Reading side chain swaps in a minibinder against CooF

A cysteine flanked by two glycines sits in a loop of the target, CO dehydrogenase CooF, where the second and third helices of a 66-residue minibinder meet it. All structures and binding effects here are computed estimates that experiments would have to confirm.

Target sequence: MKKIHIQKDICIGCGLCRVYCATQHSDSKDIIKAHRKESPKAIPRLKVERQNDTSFSVPCRHCDEPWCVYSCLTGAMSKDPVTGVVTSDPDKCIGCWTCVVSCPNSALVKDTLTKVVKKCDLCPGLEIPACVANCPNEAIVLITDDTPVAVAKK

Starting binder: NEELSDEEMYDMAEEAMESEDPYEFIEVIVRLSRIYRFKKGKSKKTRRLIKKLIYKLTDILYKLLQ

Structure prediction before any mutation:
Amino acid sequence: MKKIHIQKDICIGCGLCRVYCATQHSDSKDIIKAHRKESPKAIPRLKVERQNDTSFSVPCRHCDEPWCVYSCLTGAMSKDPVTGVVTSDPDKCIGCWTCVVSCPNSALVKDTLTKVVKKCDLCPGLEIPACVANCPNEAIVLITDDTPVAVAKK
Amino acid sequence: NEELSDEEMYDMAEEAMESEDPYEFIEVIVRLSRIYRFKKGKSKKTRRLIKKLIYKLTDILYKLLQ
């Protein structure tokens, strides 16, 4: 399974991850169009925190114990049993924000204009999430489950 | 060829700020970030300058994209 790992001591707090995350989730996938011309414009689905001399990105961690799934009243929030990716179905989401409050990492975003929750979805269609690919300090890394162990059949 | 003095870094950032072009801001942010990451022997003064420039460029970039 793919997981995003955040290296807090390397991040410089530049916020390019937010710019490219919003762009990747836009219709145009163009920085200028996504941020200035689209209506509604796509929003970033991760935060950047700056605390003292440290900074770090806060994307969804696609938890093994997904409180956002457990707390969702409509079943909009689900975890794929094969990929482990946690997603929200905008057709079922009613904008109650219970999942936002329940997330222990505060990684979910209220989109009050569309009244649905937005969260990191690991950028389906890309091998490398946009935030990882565009971090100039390499503070956001994609870790795949490394299975150097022999396959279970033997 | 990637060695920039503190004055050259400052000048590069100022030129980007005057351009009002988001792509020039991004290019300079990326370049300064790489200098920060891969130049371990730089002084504390130089590293603080780089962080200051990046934060300033980032704040202006976000305003340009609004």

Each mutant is made from and compared with the parent sequence, the best design up to that point. Swaps are always in the binder.

Binder Arg34, in helix 2, only grazes target Pro136. Is predicted binding up, down or flat after R34H? Flat, so the parent sequence stays. The histidine rests on Pro136 and hydrogen bonds to its backbone, but the closer contact brings no evident benefit.

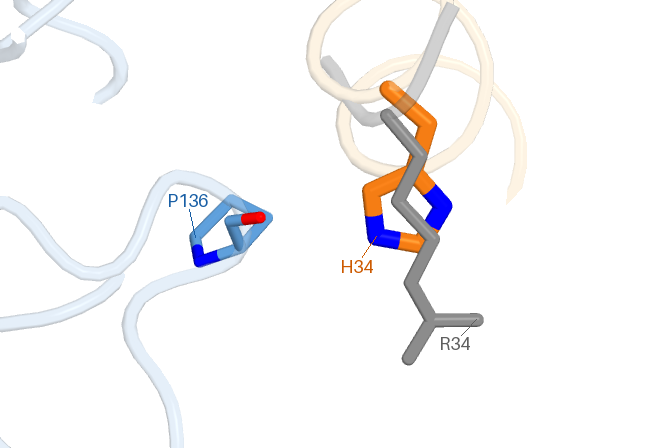
R34H beside target Pro136, with the old side chain gray, the new one orange and target residues blue. Each close-up shows one of several predicted models, with close polar atoms joined by dashes; the text goes by what most predictions agree on, which may be fewer bonds.

In helix 2, binder Pro22 lies against target Ile32, and binder Ser33 against target Pro136. Is P22I+S33L tolerated without loss of affinity? No, predicted affinity drops sharply. Leu33 reaches the target's Ile12, Cys14 and Pro136, but Ile22 hardly meets the target, and binder Ile26 loses target Leu16. Extra bulk may displace the helix, though either swap could be responsible.

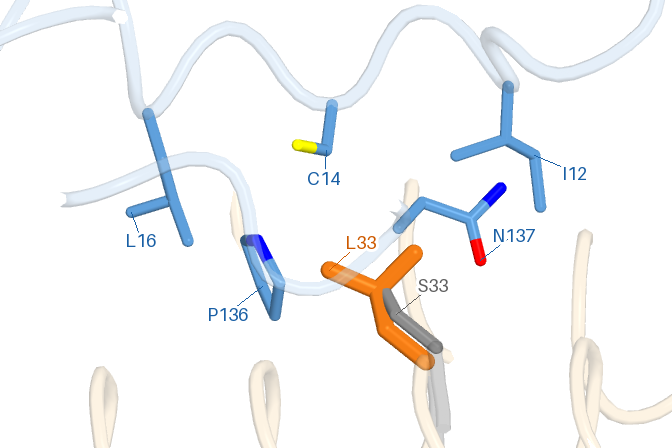
S33L among target Ile12, Cys14, Leu16, Pro136 and Asn137.

Gln66, at the binder's tail, brushes target Lys41. Does binding rise after Q66N? No, it is predicted to stay about level. Asparagine makes the same faint contact, and binder Tyr62 loses its hydrogen bond to the target's Gly15 backbone at little apparent cost.

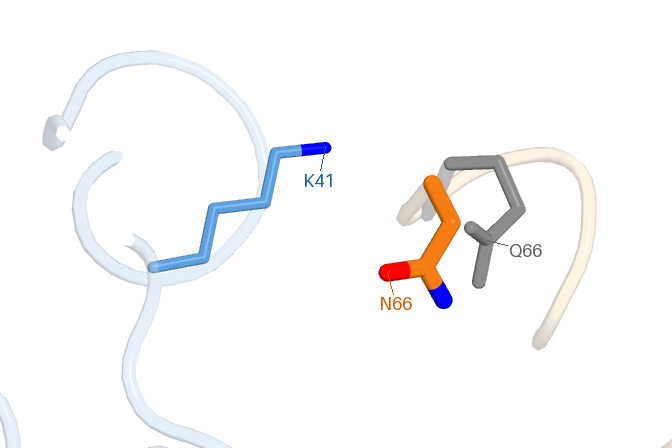
Q66N next to target Lys41.

Binder Ile29, in helix 2, nestles against target Cys14 and Leu16. Would the I29F mutant bind better or worse than the parent sequence? Far worse, by prediction. The mutant cannot be placed reliably, so its contacts are unknown. A rigid aromatic ring may simply be too large for this space.

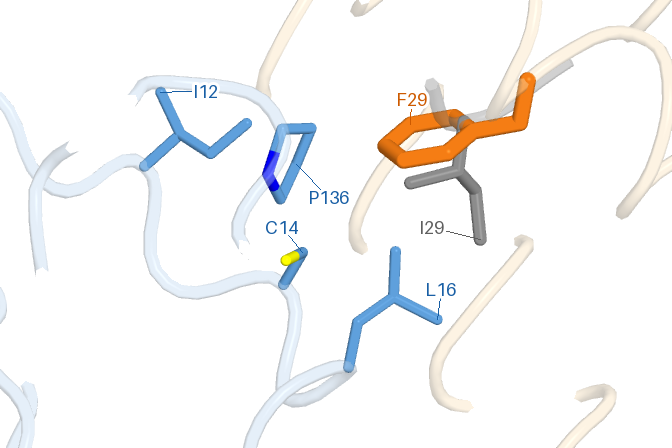
I29F with target Ile12, Cys14, Leu16 and Pro136.

Binder Tyr55, in helix 3, leans on target Gly13 and Arg50. Does Y55Q send computed binding up or down, or leave it flat? It leaves it flat. Glutamine gives up Gly13 but still lies along Arg50, which suggests that the tyrosine ring is dispensable.

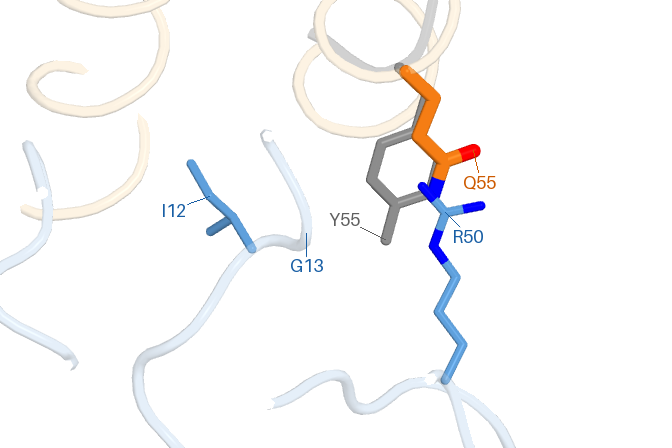
Y55Q near target Ile12, Gly13 and Arg50.

In helix 2, binder Val30 touches target Pro136, while binder Arg37 meets target Asn137 and forms a salt bridge with target Glu138. Can the binder take V30W+R37N without losing affinity? Yes, predicted affinity is about unchanged. Trp30 spreads over the target's Leu16, Asn134, Pro136, Ala152 and Lys154, while Asn37 loses the salt bridge. A gain may offset a loss, or neither may matter much.

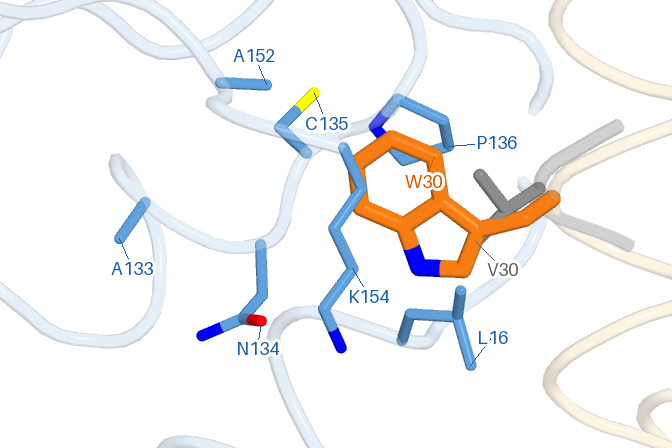
V30W with target residues including Leu16, Asn134, Pro136, Ala152 and Lys154.

Binder Leu65, at the end of helix 3, tucks against target Val19, Ile31 and His35. Does L65S raise binding? No, modelled binding falls steeply. Serine only skims the target's His35, Lys41 and Ala42, and contacts shift as far away as binder Arg37, which loses its salt bridge. A small polar group probably cannot anchor the helix on this largely hydrophobic patch.

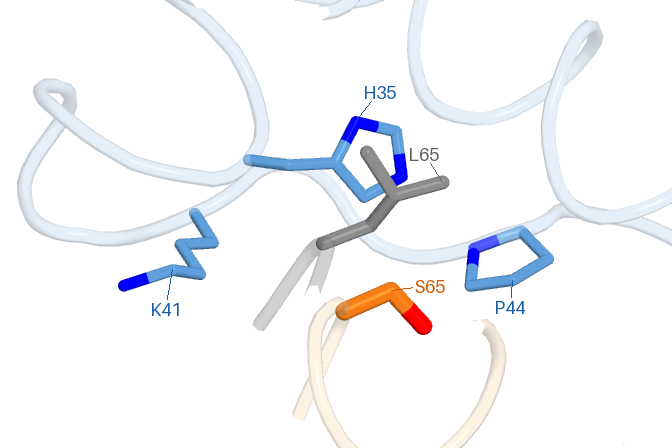
L65S near target His35, Lys41 and Pro44, with the old binder laid onto the new pose.

Binder Ile26, in helix 2, contacts target Leu16, and binder Arg37 engages target Asn137 and Glu138. Is I26W+R37V expected to bind better or worse than the parent sequence? Much worse, and no dependable arrangement emerges. Since an earlier mutant loses Arg37 without harm, crowding by tryptophan is a plausible cause, but valine, a poor helix former, could contribute.

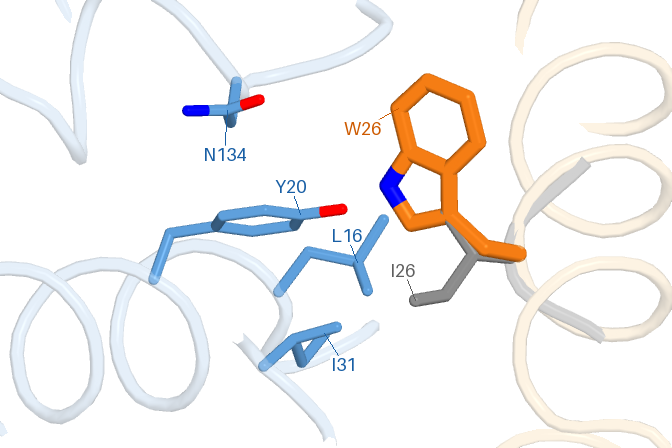
I26W among target Leu16, Tyr20, Ile31 and Asn134.

Binder Tyr23, early in helix 2, covers target Ile31 and Ile32, and binder Ser33 adjoins target Pro136. Up, down or flat: where does predicted binding go after Y23R+S33K? Far down, with the binder's position left uncertain. Both swaps bring long, positively charged side chains to nonpolar surfaces, so either may be the problem.

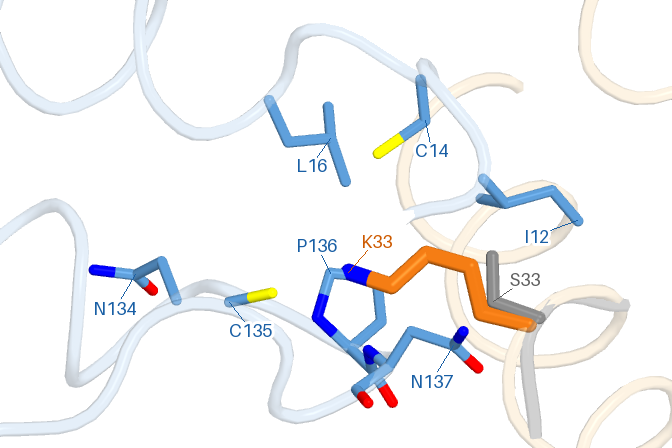
S33K laid onto the earlier design's pose, near target residues including Ile12, Cys14 and Pro136.

Binder Arg34 sits at the edge of target Pro136, and binder Leu65 on target Val19, Ile31 and His35. Is affinity preserved in R34Y+L65W? No, predicted affinity declines. Tyr34 finds no lasting partner, while Trp65 keeps the leucine's neighbors and adds a backbone hydrogen bond with His35. These contacts do not explain the loss, though the large indole may fit less comfortably.

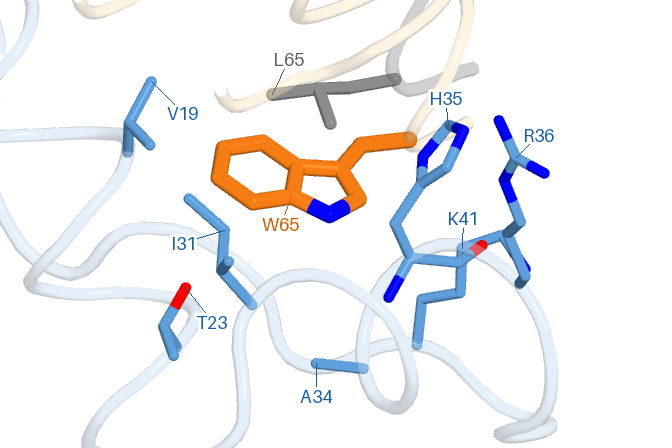
L65W with target residues including Val19, Ile31, His35 and Arg36.

Binder Tyr55 meets target Gly13 and Arg50, and binder Leu65 occupies the patch around target Ile31. Does binding increase with Y55R+L65P? No, it is predicted to fall a long way, and the new contacts cannot be trusted. Proline may distort the helix end, and arginine may repel target Arg50, but their effects cannot be separated.

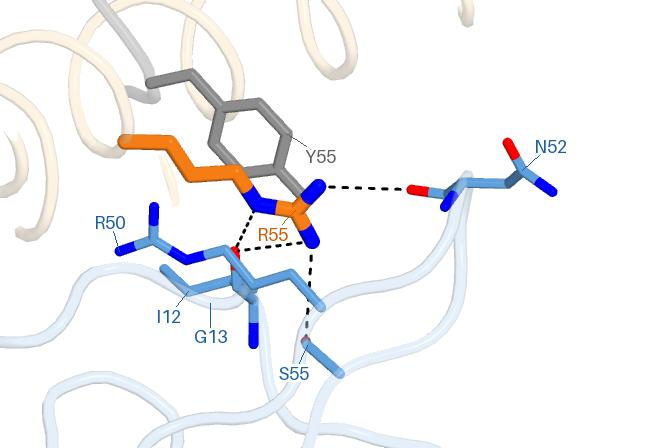
Y55R near target Ile12, Gly13, Arg50, Asn52 and Ser55.

Binder Ile54, in helix 3, presses on target Ile12 and Cys14. Would I54V bind better or worse than the parent sequence, still the starting design? Better, according to the prediction, and the swap is carried forward. Valine keeps both partners, so the contacts offer no explanation. Being one carbon smaller, it may let the helix settle more easily against the loop.

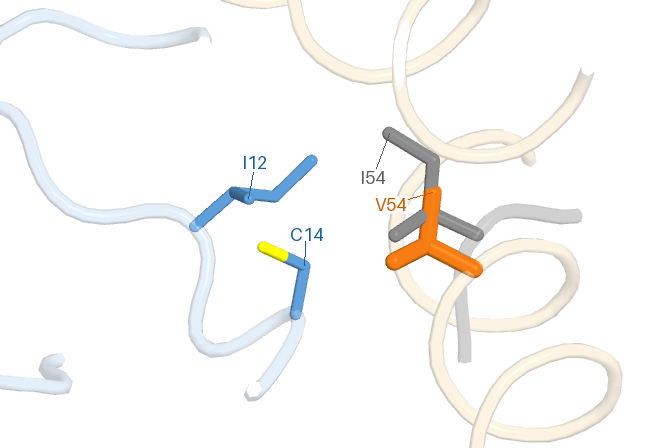
I54V against target Ile12 and Cys14.

Binder Phe25, in helix 2, has no consistent target contact. Binder Tyr55 touches target Gly13 and Arg50 and now hydrogen bonds to the backbone of target Ile12. Is modelled binding up, down or flat after F25Q+Y55W? Up, and both swaps join the parent sequence. Trp55 retains the hydrogen bond and the Arg50 contact, binder Asp59 gains a salt bridge to that arginine, and Gln25 stays off the target. A broader ring may steady Arg50, or glutamine may suit the binder's own surface, so neither swap alone earns the credit.

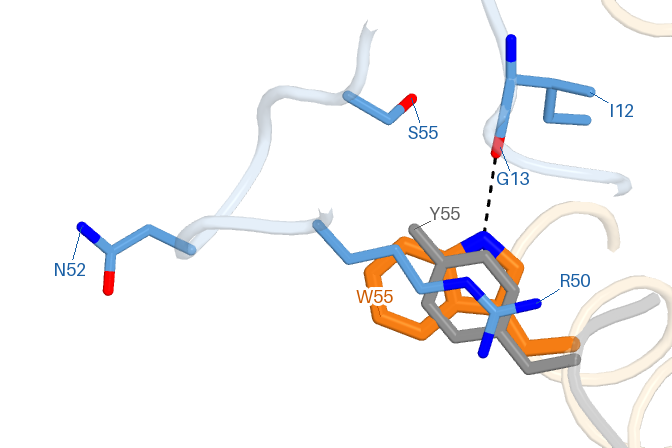
Y55W near target Ile12, Gly13, Arg50, Asn52 and Ser55.

Binder Leu65 still rests on target Val19, Ile31 and His35. Is L65F tolerated with affinity intact? No, computed affinity is lower. Phenylalanine contacts the target's Ile31, His35 and Arg36 and makes a backbone hydrogen bond with target Lys41, but lets go of Val19. A flat ring seems to match this patch less well than a branched aliphatic chain.

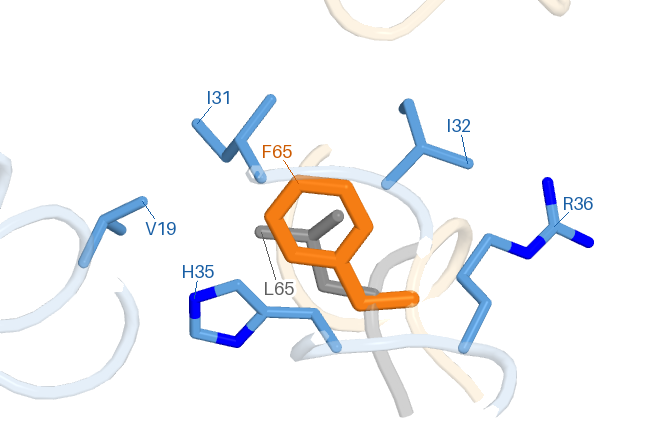
L65F among target Val19, Ile31, Ile32, His35 and Arg36.

In helix 3, binder Lys52 has no regular target partner, while binder Thr58 touches target Cys14 and hydrogen bonds to its backbone. Does binding rise after K52R+T58F? Yes, it is predicted to rise, and both swaps are kept. Arg52 forms a salt bridge with target Asp53 and a hydrogen bond to the backbone of target Asn52. Phe58 trades the threonine's hydrogen bond for broad contact with target Cys14, Gly15, Leu16 and Val19. The gain could come from charge pairing, buried nonpolar surface or both.

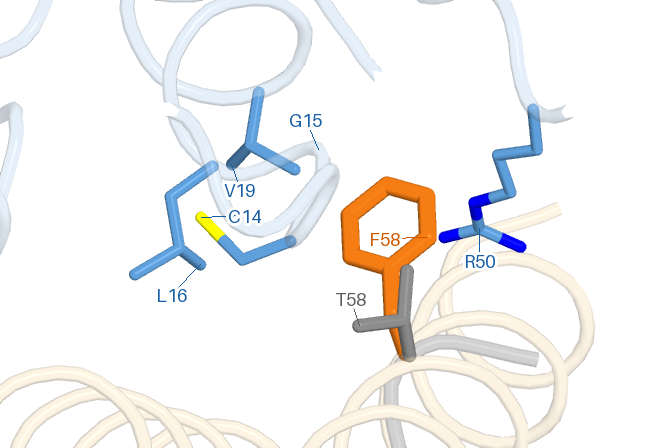
T58F with target Cys14, Gly15, Leu16, Val19 and Arg50.

Binder Lys39, in a loop, makes no stable target contact, and binder Leu64, in helix 3, just reaches target Arg36. Would K39G+L64V bind better or worse than the parent sequence? Neither: predicted binding is about the same, and the swaps are dropped. Gly39 remains unengaged, while Val64 makes a backbone hydrogen bond with Arg36 that appears to add little.

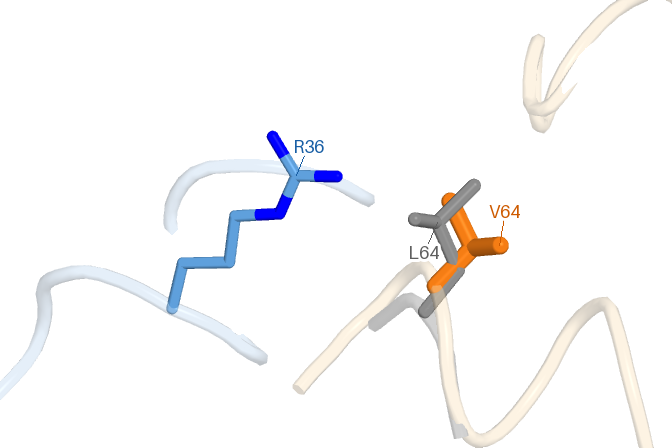
L64V beside target Arg36.

The best design overall carries F25Q+K52R+I54V+Y55W+T58F. It is predicted to bind far better than the starting binder, with a confidently modelled interface.

Final binder: NEELSDEEMYDMAEEAMESEDPYEQIEVIVRLSRIYRFKKGKSKKTRRLIKRLVWKLFDILYKLLQ

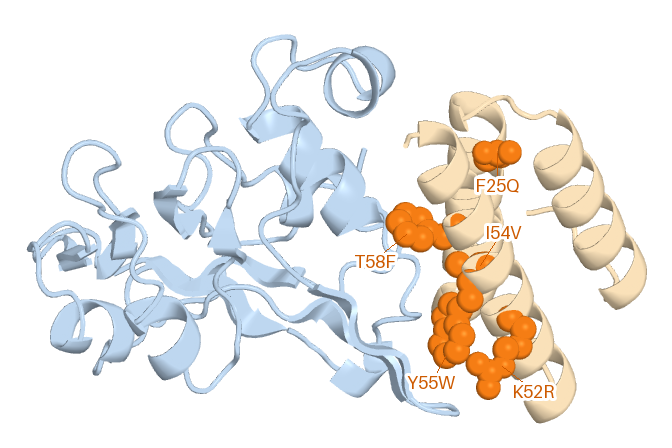
The whole final complex, with the target pale blue, the binder pale orange and side chains that differ from the start as orange spheres.

The predictions favor a closely fitted hydrophobic center over target Ile12, Cys14, Leu16 and Val19. In the binder, that means valine in preference to isoleucine at 54, isoleucine retained at 26 and 29, and, on the evidence of a paired swap, phenylalanine at 58. Binder Leu65 appears to be a second anchor, on target Val19, Ile31 and His35, where both serine and phenylalanine fare worse.

Around that center, the favored design matches the target's charges, with binder Arg52 facing target Asp53, and binder Trp55 and Asp59 meeting target Arg50, although Arg52 and Trp55 each arrive with another swap. It also keeps binder Pro22 and Tyr23 on target Ile32, and the small binder Ser33 beside target Pro136.

The predictions argue against an aromatic ring at binder position 29 and against replacing Leu65. Less directly, they disfavor bulk at 26, bulk or charge at 33, and charge at 23. Extra contacts alone are a poor guide, since new hydrogen bonds at binder positions 34 and 64 leave expected binding flat, while a slightly smaller side chain at 54 improves it with the same partners.